# A minibinder for a DUF569 domain-containing protein from Triticum

Target sequence: MEQFHDGHHVRLRSSQLGTYLHADDNGVGVSLHHRRASMNAAWAVHLHHDETWEDDYLLLYSAAYGRYLVATDTPAPGGGRRVVQRKYDHPEFEAMFWYAALSESGDEVCLHHFHGGSLRANTRYSYPRWNIGVSVHDTGNVTTTMHWVVEHIPAREACLPFQFPSPPPCGSGG

Starting binder, 73 residues: MNLAKELKGPNLYIAAKSLYLKLTKMFPDDPEILAKYLKEMIEIVEKNKSKYSEEHYKKIIRVVNKKIEELEQ

In silico complex, binder last:
């Protein structure tokens, strides 16, 4: 969580592929794209504090479309769970909760989902049609496809200090 | 429920909270079952103490025990 600062914007670059996590233009999908200098690659950081469990969760809010990065229970075509951008959803707001763990090098992060698994960049070698996408995989070993470089976007480039909705209240679902 | 199998992965504490949330939806009016789950969670965290910093471990134990006390009131 050290590389994520509340209210800041970041790009997430796949360590293995060198491509960036994008919110898709359809307002629903997410994918990997080489274009670094796009609003679609910009994610606003919300750190949500859970007072009941005294713990913090990472929320990633699309700068382009105003929607959160979410892992669903829907199977992804290449295995794992489908990842989408979605509006705030009171009954299932935990689907927006992530946990960032540093790699041993300290230069990369793994993004764990609240309901298990880690965000994976899908490789072209395994499934060419899914080379442009991501999914959440609950494997025994974290692989390099699950490593992300956090690139900070300076505030002058983000220029949107009031676009974030208030974080959802923690603990309303339990 | 097989708590040990459900608490696999790199963050046992987060996995345990996720499973607890599911249990509150399945057993919303049964504090005895919820408290029993949290006590098992403490046992698993204690077995895996070396995976936590001392500060993080102490926080987990304190916070979970506080929740157990609230359920048993």
């Amino acid at each position: 969580m050290e590389q994520f600062h509340d209210g800041h914007h970041v790009r997430l670059r796949s360590s293995q592929l060198g491509t960036y996590l994008h919110a898709d233009d359809n307002g629903v999908g997410v994918s990997l794209h080489h274009r670094r200098a796009s609003m679609n690659a910009a994610w606003a950081v919300h750190l949500h504090h859970d007072e009941t469990w005294e713990d913090d969760y990472l929320l990633l809010y699309s700068a382009a479309y105003g929607r959160y990065l979410v892992a669903t229970d829907t199977p992804a075509p290449g295995g794992g769970r489908r990842v989408v951008q979605r509006k705030y959803d009171h009954p299932e707001f935990e689907a927006m909760f992530w946990y960032a763990a540093l790699s041993e090098s300290g230069d990369e992060v793994c993004l764990h989902h609240f309901h298990g698994g880690s965000l994976r960049a899908n490789t072209r070698y395994s499934y060419p049609r899914w080379n442009i996408g991501v999914s959440v995989h609950d494997t025994g070993n974290v692989t390099t496809t699950m490593h992300w470089v956090v690139e900070h976007i300076p505030a002058r480039e983000a220029c949107l200090p009031f676009q974030f909705p208030s974080p959802p209240p923690c603990g309303s679902g339990g | 429920m097989n708590l040990a199998k459900e608490l696999k992965g790199p963050n046992l504490y987060i996995a345990a909270k996720s499973l607890y949330l599911k249990l509150t939806k399945m057993f919303p009016d049964d504090p005895e079952i919820l408290a029993k789950y949290l006590k098992e969670m403490i046992e698993i965290v204690e077995k895996n103490k070396s995976k936590y910093s001392e500060e993080h471990y102490k926080k987990i134990i304190r916070v979970v025990n506080k929740k157990i006390e609230e359920l048993e009131q």

All structures here are computer models, and every effect on binding is predicted from those models rather than measured.

## Binder positions 25 and 59

Problem: Does swapping binder lysine 25 to aspartate reduce the predicted affinity for the target?

Solution: No, it leaves it about as is, and the starting design remains the running best. Lys25, on helix 1, has no steady target contact to lose. The variant's pose is too uncertain to show what aspartate does there.

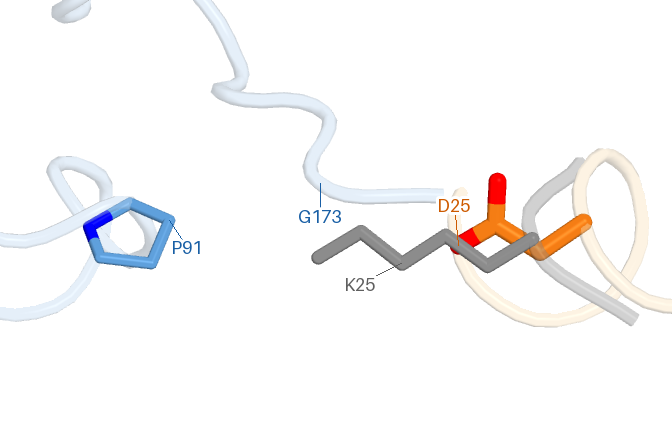
Lysine 25 to aspartate near target Pro91 and Gly173, with the old side chain gray, the new one orange and the target's residues blue. Only one of the repeated predictions is pictured each time, with dashes for its possible hydrogen bonds; the text goes by what most predictions agree on, which may be fewer bonds.

Problem: Is the variant with binder lysine 59 changed to arginine a weaker or stronger partner?

Solution: Apparently neither, by prediction, so lysine stays. On helix 3, Lys59 hydrogen-bonds to the backbone of target Glu54. In a shifted pose, arginine keeps that bond, rests against Glu54 and adds a salt bridge to target Asp55. The extra contacts bring no evident benefit.

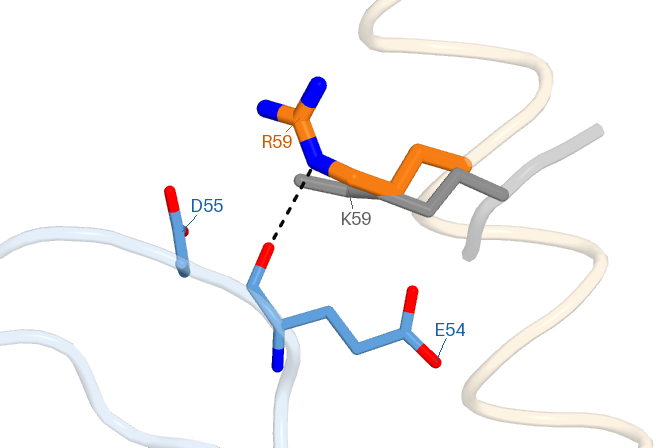
Lysine 59 to arginine beside target Glu54 and Asp55.

## Helix 1 and the target's aromatic residues

Problem: Say whether swapping binder tyrosine 13 to serine and lysine 17 to glutamine hurts or helps binding.

Solution: It helps greatly in the prediction, and this pair becomes the running best. Tyr13 hydrogen-bonds to the backbone of target Trp53, whereas the small serine only grazes target Asp55. Gln17, like lysine, lies against target Trp53 and Phe114 and hydrogen-bonds to Tyr57, but it replaces the salt bridge to Asp55 with a hydrogen bond.

The pose shifts, and binder Asn11, Ile14 and Ser18 gain packing against target Tyr99, Tyr57 and His115, respectively. Helix 1 may simply sit better, though this step cannot divide the credit between the swaps.

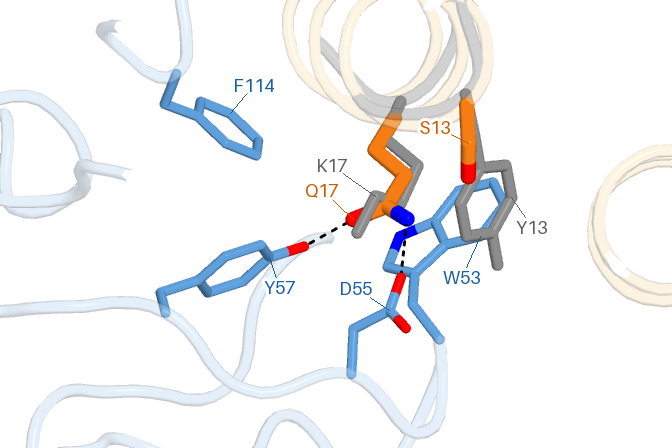
Tyrosine 13 to serine and lysine 17 to glutamine, with target Trp53, Asp55, Tyr57 and Phe114.

Problem: If the binder carried lysine 25 to arginine, would its binding get stronger?

Solution: Yes, it is predicted to, and the swap joins the running best. In the current pose, Lys25 forms a salt bridge with target Glu94. Arginine keeps it and also leans on target Glu92, while binder Ser13 gains a hydrogen bond to target Asp55. Arginine's longer reach and broad charged tip probably suit this acidic pair.

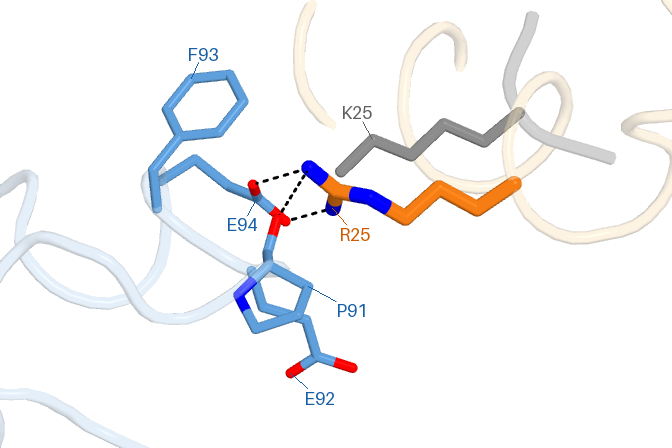
Lysine 25 to arginine beside target Pro91, Glu92, Phe93 and Glu94.

Problem: Would you expect binder leucine 21 to phenylalanine to loosen the hold on the target?

Solution: No, the modelled hold tightens, and this step gives the new running best. Leucine touches target Glu94 and Phe114. Phenylalanine also reaches Trp53 and Tyr57, plausibly filling the space among the target's rings.

Binder Tyr20 now meets target Thr52, binder Ile60 meets Trp53, and binder Arg25 gains a salt bridge to Glu92. Binder Pro10, Ser13 and Ile14 each give up a contact.

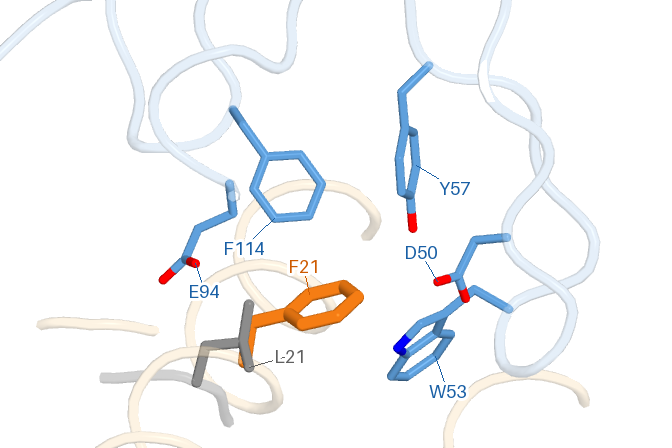
Leucine 21 to phenylalanine among target Asp50, Trp53, Tyr57, Glu94 and Phe114.

## Around the target's Trp53 loop

Problem: Would binder tyrosine 20 to tryptophan leave binding any different from the running best?

Solution: Yes, it is computed to be far weaker, so tyrosine stays. Tyr20, on helix 1, rests on target Thr52 and Trp53, while tryptophan touches only Trp53. Despite small gains at binder Pro10 and Ser13, three links disappear: binder Gln17's hydrogen bond to Asp55, Phe21's packing against Trp53 and Arg25's salt bridge to Glu92. The larger ring may be too bulky beside this loop.

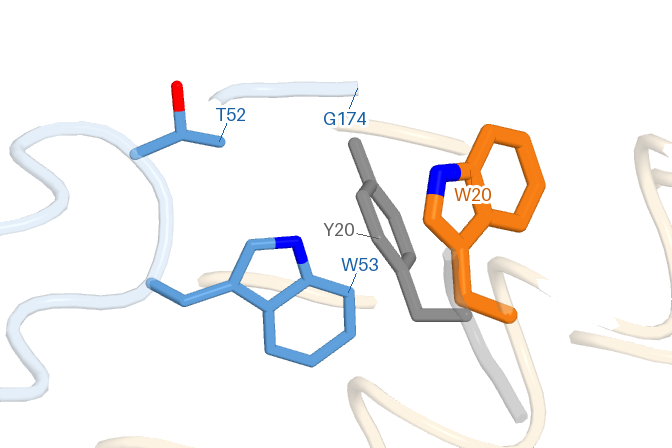
Tyrosine 20 to tryptophan near target Thr52, Trp53 and Gly174.

Problem: Does swapping binder lysine 59 to glutamate reduce affinity?

Solution: Yes, predicted affinity falls sharply, and the swap is dropped. Lys59 now lies against target Trp53, hydrogen-bonds to its backbone and pairs with Asp55. No reliable pose emerges for glutamate, but repulsion from target Glu54 and Asp55 is a likely cause, consistent with the earlier tolerance of arginine.

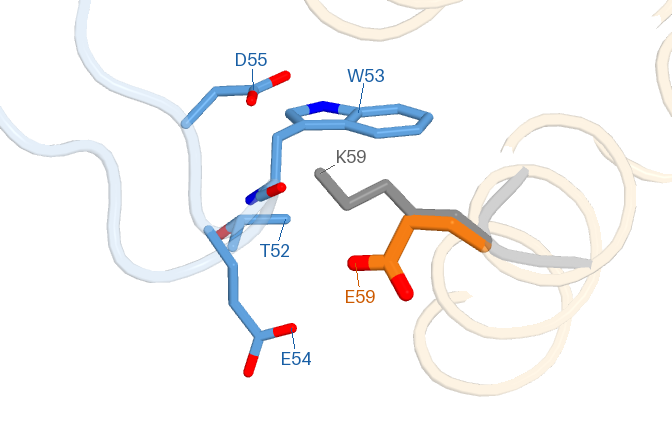
Lysine 59 to glutamate, laid onto the earlier design's pose, with target Thr52, Trp53, Glu54 and Asp55.

Problem: With binder isoleucine 14 to leucine and tyrosine 20 to tryptophan, is the variant a weaker or stronger partner?

Solution: Much weaker, the prediction suggests, and neither swap is kept. Leu14 covers target Tyr99 and Phe114 just as isoleucine does. Trp20 again misses target Thr52, and binder Phe21 trades target Trp53 for Phe93. Since tryptophan alone produces a large drop, it is the likelier cause.

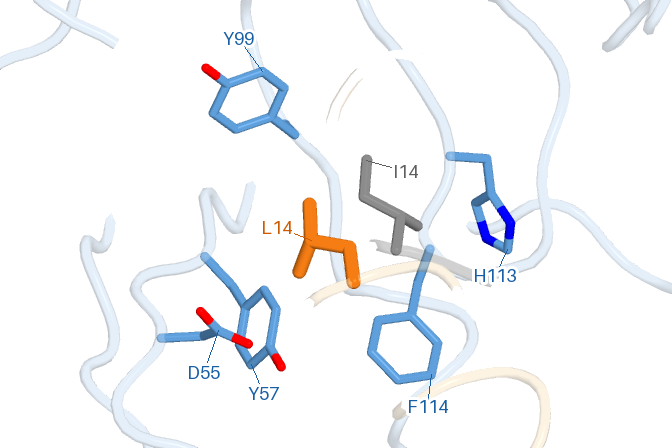
Isoleucine 14 to leucine with target Asp55, Tyr57, Tyr99, His113 and Phe114.

Problem: Say whether binder tyrosine 20 to tryptophan, together with methionine 26 to alanine, hurts or helps.

Solution: It hurts predicted binding badly, and the running best stands. Neither methionine nor alanine at position 26 of helix 1 touches the target steadily. The contacts change just as they do with Trp20 alone, so shrinking residue 26 appears to offer no relief.

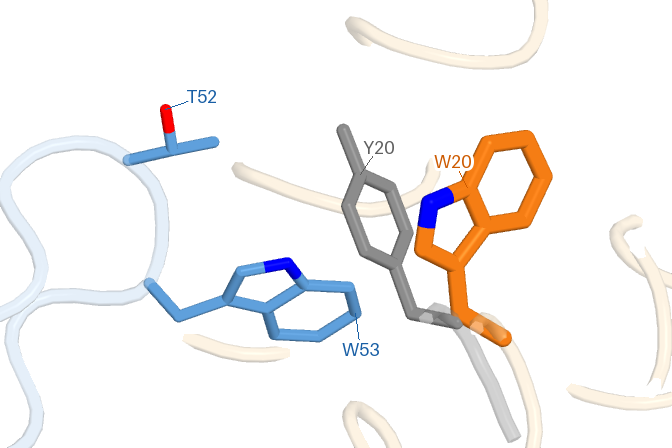
Tyrosine 20 to tryptophan beside target Thr52 and Trp53.

## Along helix 1 and the loop before it

Problem: If the binder carried serine 18 to aspartate, would its binding get stronger?

Solution: No, it is expected to weaken instead, so serine remains. Both residues sit against target Phe114 and His115 and hydrogen-bond to His115, so the contacts do not explain the loss. One possibility is the cost of partly burying a negative charge against an already acidic site.

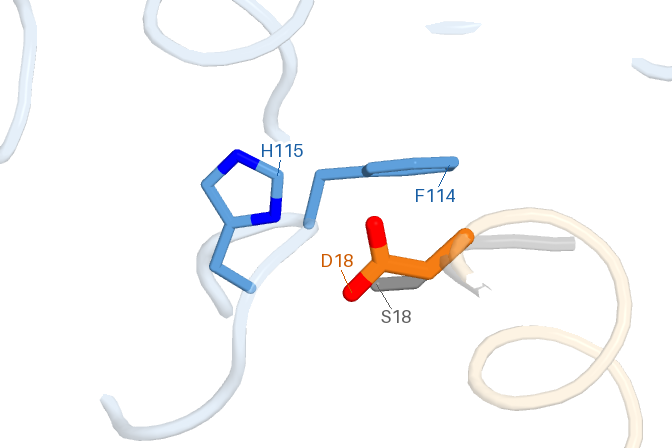
Serine 18 to aspartate beside target Phe114 and His115.

Problem: Would you expect binder tyrosine 20 to isoleucine to loosen the hold?

Solution: No, the predicted hold is essentially unchanged, and tyrosine is retained. Isoleucine keeps target Trp53 but loses Thr52. The pose shifts, binder Pro10 and Ser13 gain contacts, and binder Phe21, Arg25 and Arg62 each lose one.

Notice that several of these losses also occur with tryptophan, so they cannot alone explain its large penalty. Excess bulk fits both results better.

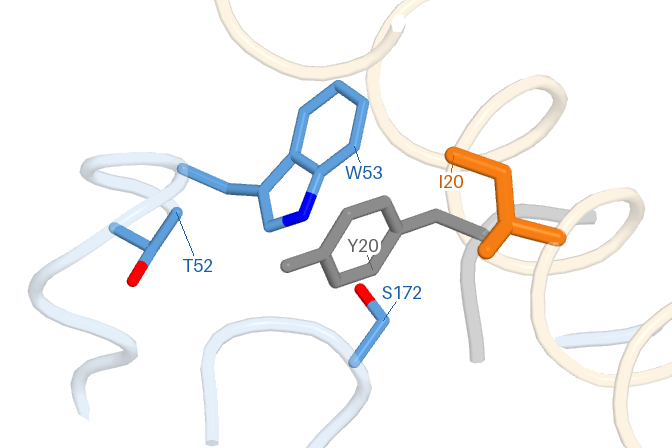
Tyrosine 20 to isoleucine near target Thr52, Trp53 and Ser172.

Problem: Would binder proline 10 to valine, with isoleucine 14 to leucine, make any difference to binding?

Solution: No, essentially none is predicted, and neither swap is carried forward. Pro10, in a loop, just brushes target Asp138, while valine settles against target Gly140, Asn141 and Val142. Leu14 preserves the contacts with target Tyr99 and Phe114, and binder Ser18 loses its packing against His115. Leucine seems acceptable, at least in this pairing.

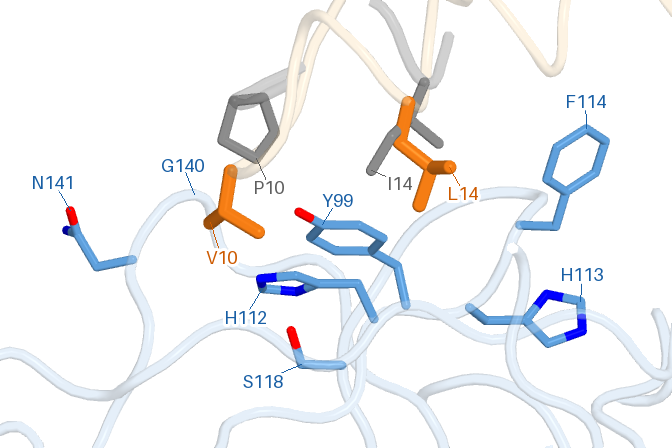
Proline 10 to valine and isoleucine 14 to leucine, with target Tyr99, His112, Phe114, Gly140 and Asn141.

Problem: Does swapping binder arginine 25 back to lysine reduce affinity?

Solution: Yes, it reduces the computed affinity, so arginine stays. Arginine forms salt bridges with target Glu92 and Glu94, but lysine reaches only Glu94. Binder Tyr20 also loses target Thr52. This reversal supports the idea that engaging both glutamates matters.

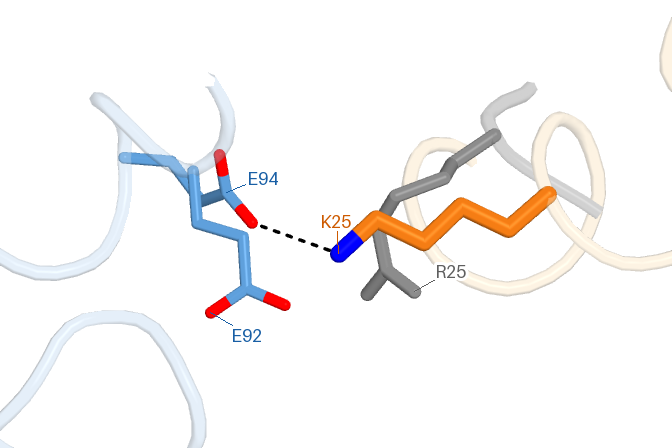
Arginine 25 to lysine beside target Glu92 and Glu94, with the old binder laid onto the new pose.

## The middle of helix 1 and its neighbors

Problem: Is the variant with binder glutamine 17 changed to arginine a weaker or stronger partner?

Solution: Far weaker, it appears from the model, so glutamine stays. Both residues nestle among target Trp53, Tyr57 and Phe114 and hydrogen-bond to Tyr57. Arginine turns the hydrogen bond with Asp55 into a salt bridge. Binder Phe21 gains target Phe97, while binder Ile14 loses Phe114. These changes hardly explain so large a drop, though a long, charged side chain may fit poorly among the rings.

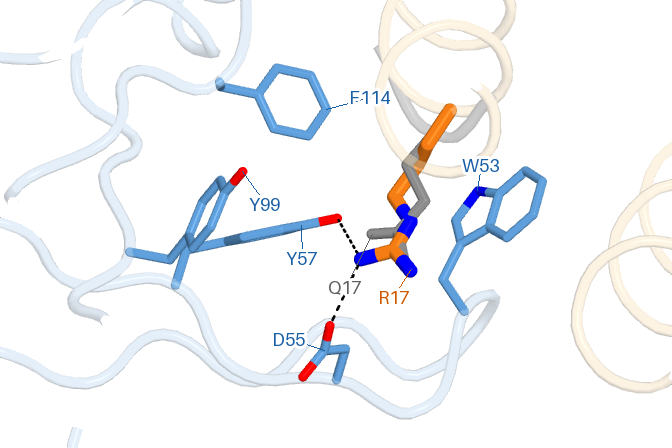
Glutamine 17 to arginine among target Trp53, Asp55, Tyr57, Tyr99 and Phe114.

Problem: Say whether binder phenylalanine 21 to arginine hurts or helps.

Solution: It hurts greatly in the prediction, and the swap is set aside. Arginine forms salt bridges with target Asp50 and Glu94 and still touches Phe114, but it gives up Trp53 and Tyr57. Binder Ser18, Tyr20 and Arg25 each lose a contact too. As with leucine, missing those two rings seems costly, and the salt bridges do not compensate.

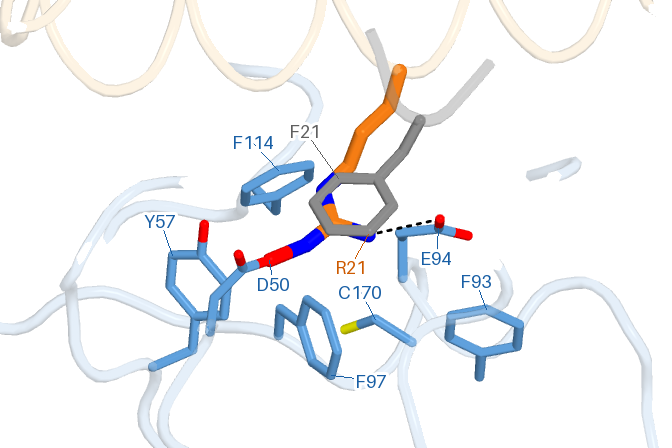
Phenylalanine 21 to arginine with target Asp50, Tyr57, Glu94, Phe97 and Phe114.

Problem: If the binder carried glutamine 17 to valine, would its binding get stronger?

Solution: No, predicted binding weakens sharply, and the running best is unchanged. Valine still touches target Trp53 and Phe114 but cannot hydrogen-bond to Asp55 or Tyr57. Binder Ile14 loses target Phe114, and binder Arg62 loses its salt bridge to Glu54. Alongside the arginine result, this suggests a need for both hydrogen bonding and the right size.

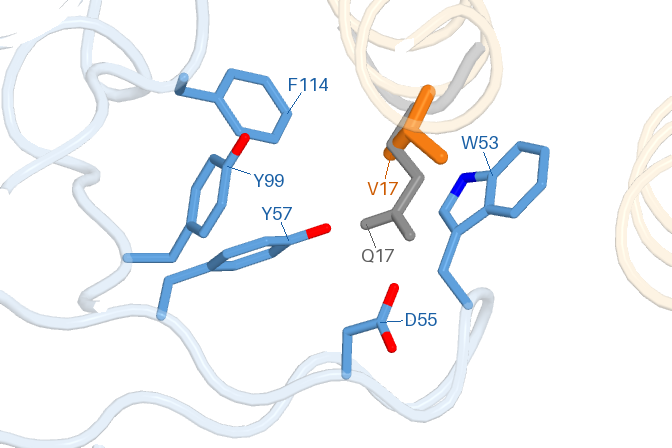
Glutamine 17 to valine among target Trp53, Asp55, Tyr57, Tyr99 and Phe114.

Problem: Would you expect binder proline 10 to valine, with tyrosine 20 to tryptophan, to loosen the hold?

Solution: Yes, the modelled hold loosens greatly, and neither swap is kept. Val10 now meets target His112, while Trp20 again lacks Thr52. Binder Phe21 and Ile60 both lose target Trp53, and binder Arg25 loses its salt bridge to Glu92. Tryptophan, common to every large drop involving position 20, is the probable cause.

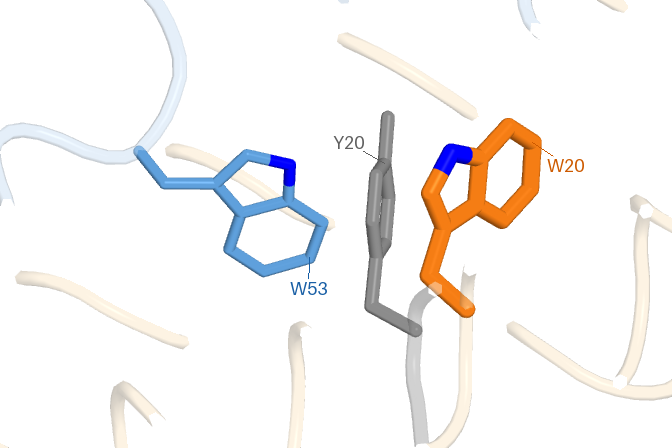
Tyrosine 20 to tryptophan beside target Trp53, with the old binder laid onto the new pose.

Problem: Would binder glutamine 17 to phenylalanine leave binding any different from the running best?

Solution: Yes, it is predicted to be far weaker, so glutamine remains. The variant has no dependable pose from which to read contacts. A phenyl ring cannot supply glutamine's hydrogen bonds to target Asp55 and Tyr57, and it may also crowd the site.

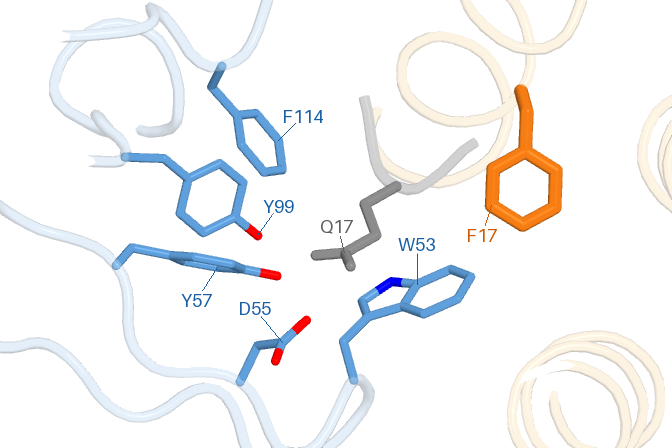
Glutamine 17 to phenylalanine, laid onto the earlier design's pose, with target Trp53, Asp55, Tyr57, Tyr99 and Phe114.

## What this target wants from a binder

The best design carries four swaps: tyrosine 13 to serine, lysine 17 to glutamine, leucine 21 to phenylalanine and lysine 25 to arginine. Its interface is modelled with confidence, and it is predicted to bind far better than the starting design.

Final binder: MNLAKELKGPNLSIAAQSLYFKLTRMFPDDPEILAKYLKEMIEIVEKNKSKYSEEHYKKIIRVVNKKIEELEQ

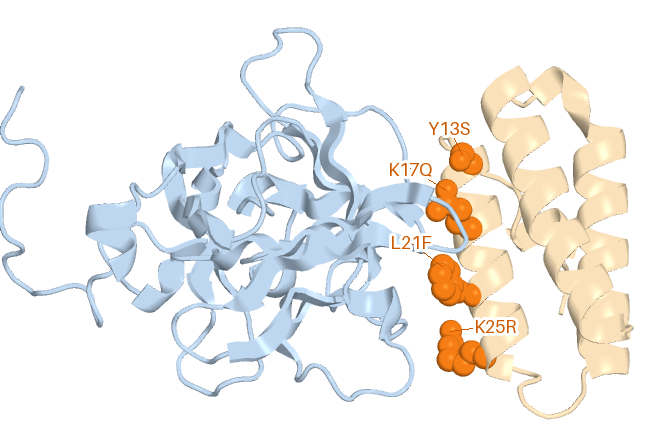
The final complex, with the target pale blue, the binder pale orange and the side chains that differ from the start as orange spheres.

The predictions favor a helix 1 fitted closely to the target's aromatic residues. At its center, binder Phe21 spans target Trp53, Tyr57 and Phe114, while the neutral Gln17 hydrogen-bonds to Asp55 and Tyr57. Around them, the models favor a branched hydrophobic residue at binder position 14 against target Tyr99 and Phe114, a small uncharged serine at 18 beside His115, and tyrosine or isoleucine at 20 against Trp53. Ser13 belongs to the best design, but its separate contribution is unknown.

Positive charge is favored at the acidic edges: binder Arg25 for target Glu92 and Glu94, and lysine or arginine at 59 near Glu54 and Asp55. Helix 3 also contributes Arg62 to target Glu54, and Ile60 and Val63 to Trp53.

The predictions argue against tryptophan at binder position 20, aspartate at 18, glutamate at 59, arginine at 21, and arginine, valine or phenylalanine at 17. Among the target's rings, they favor fit over added salt bridges.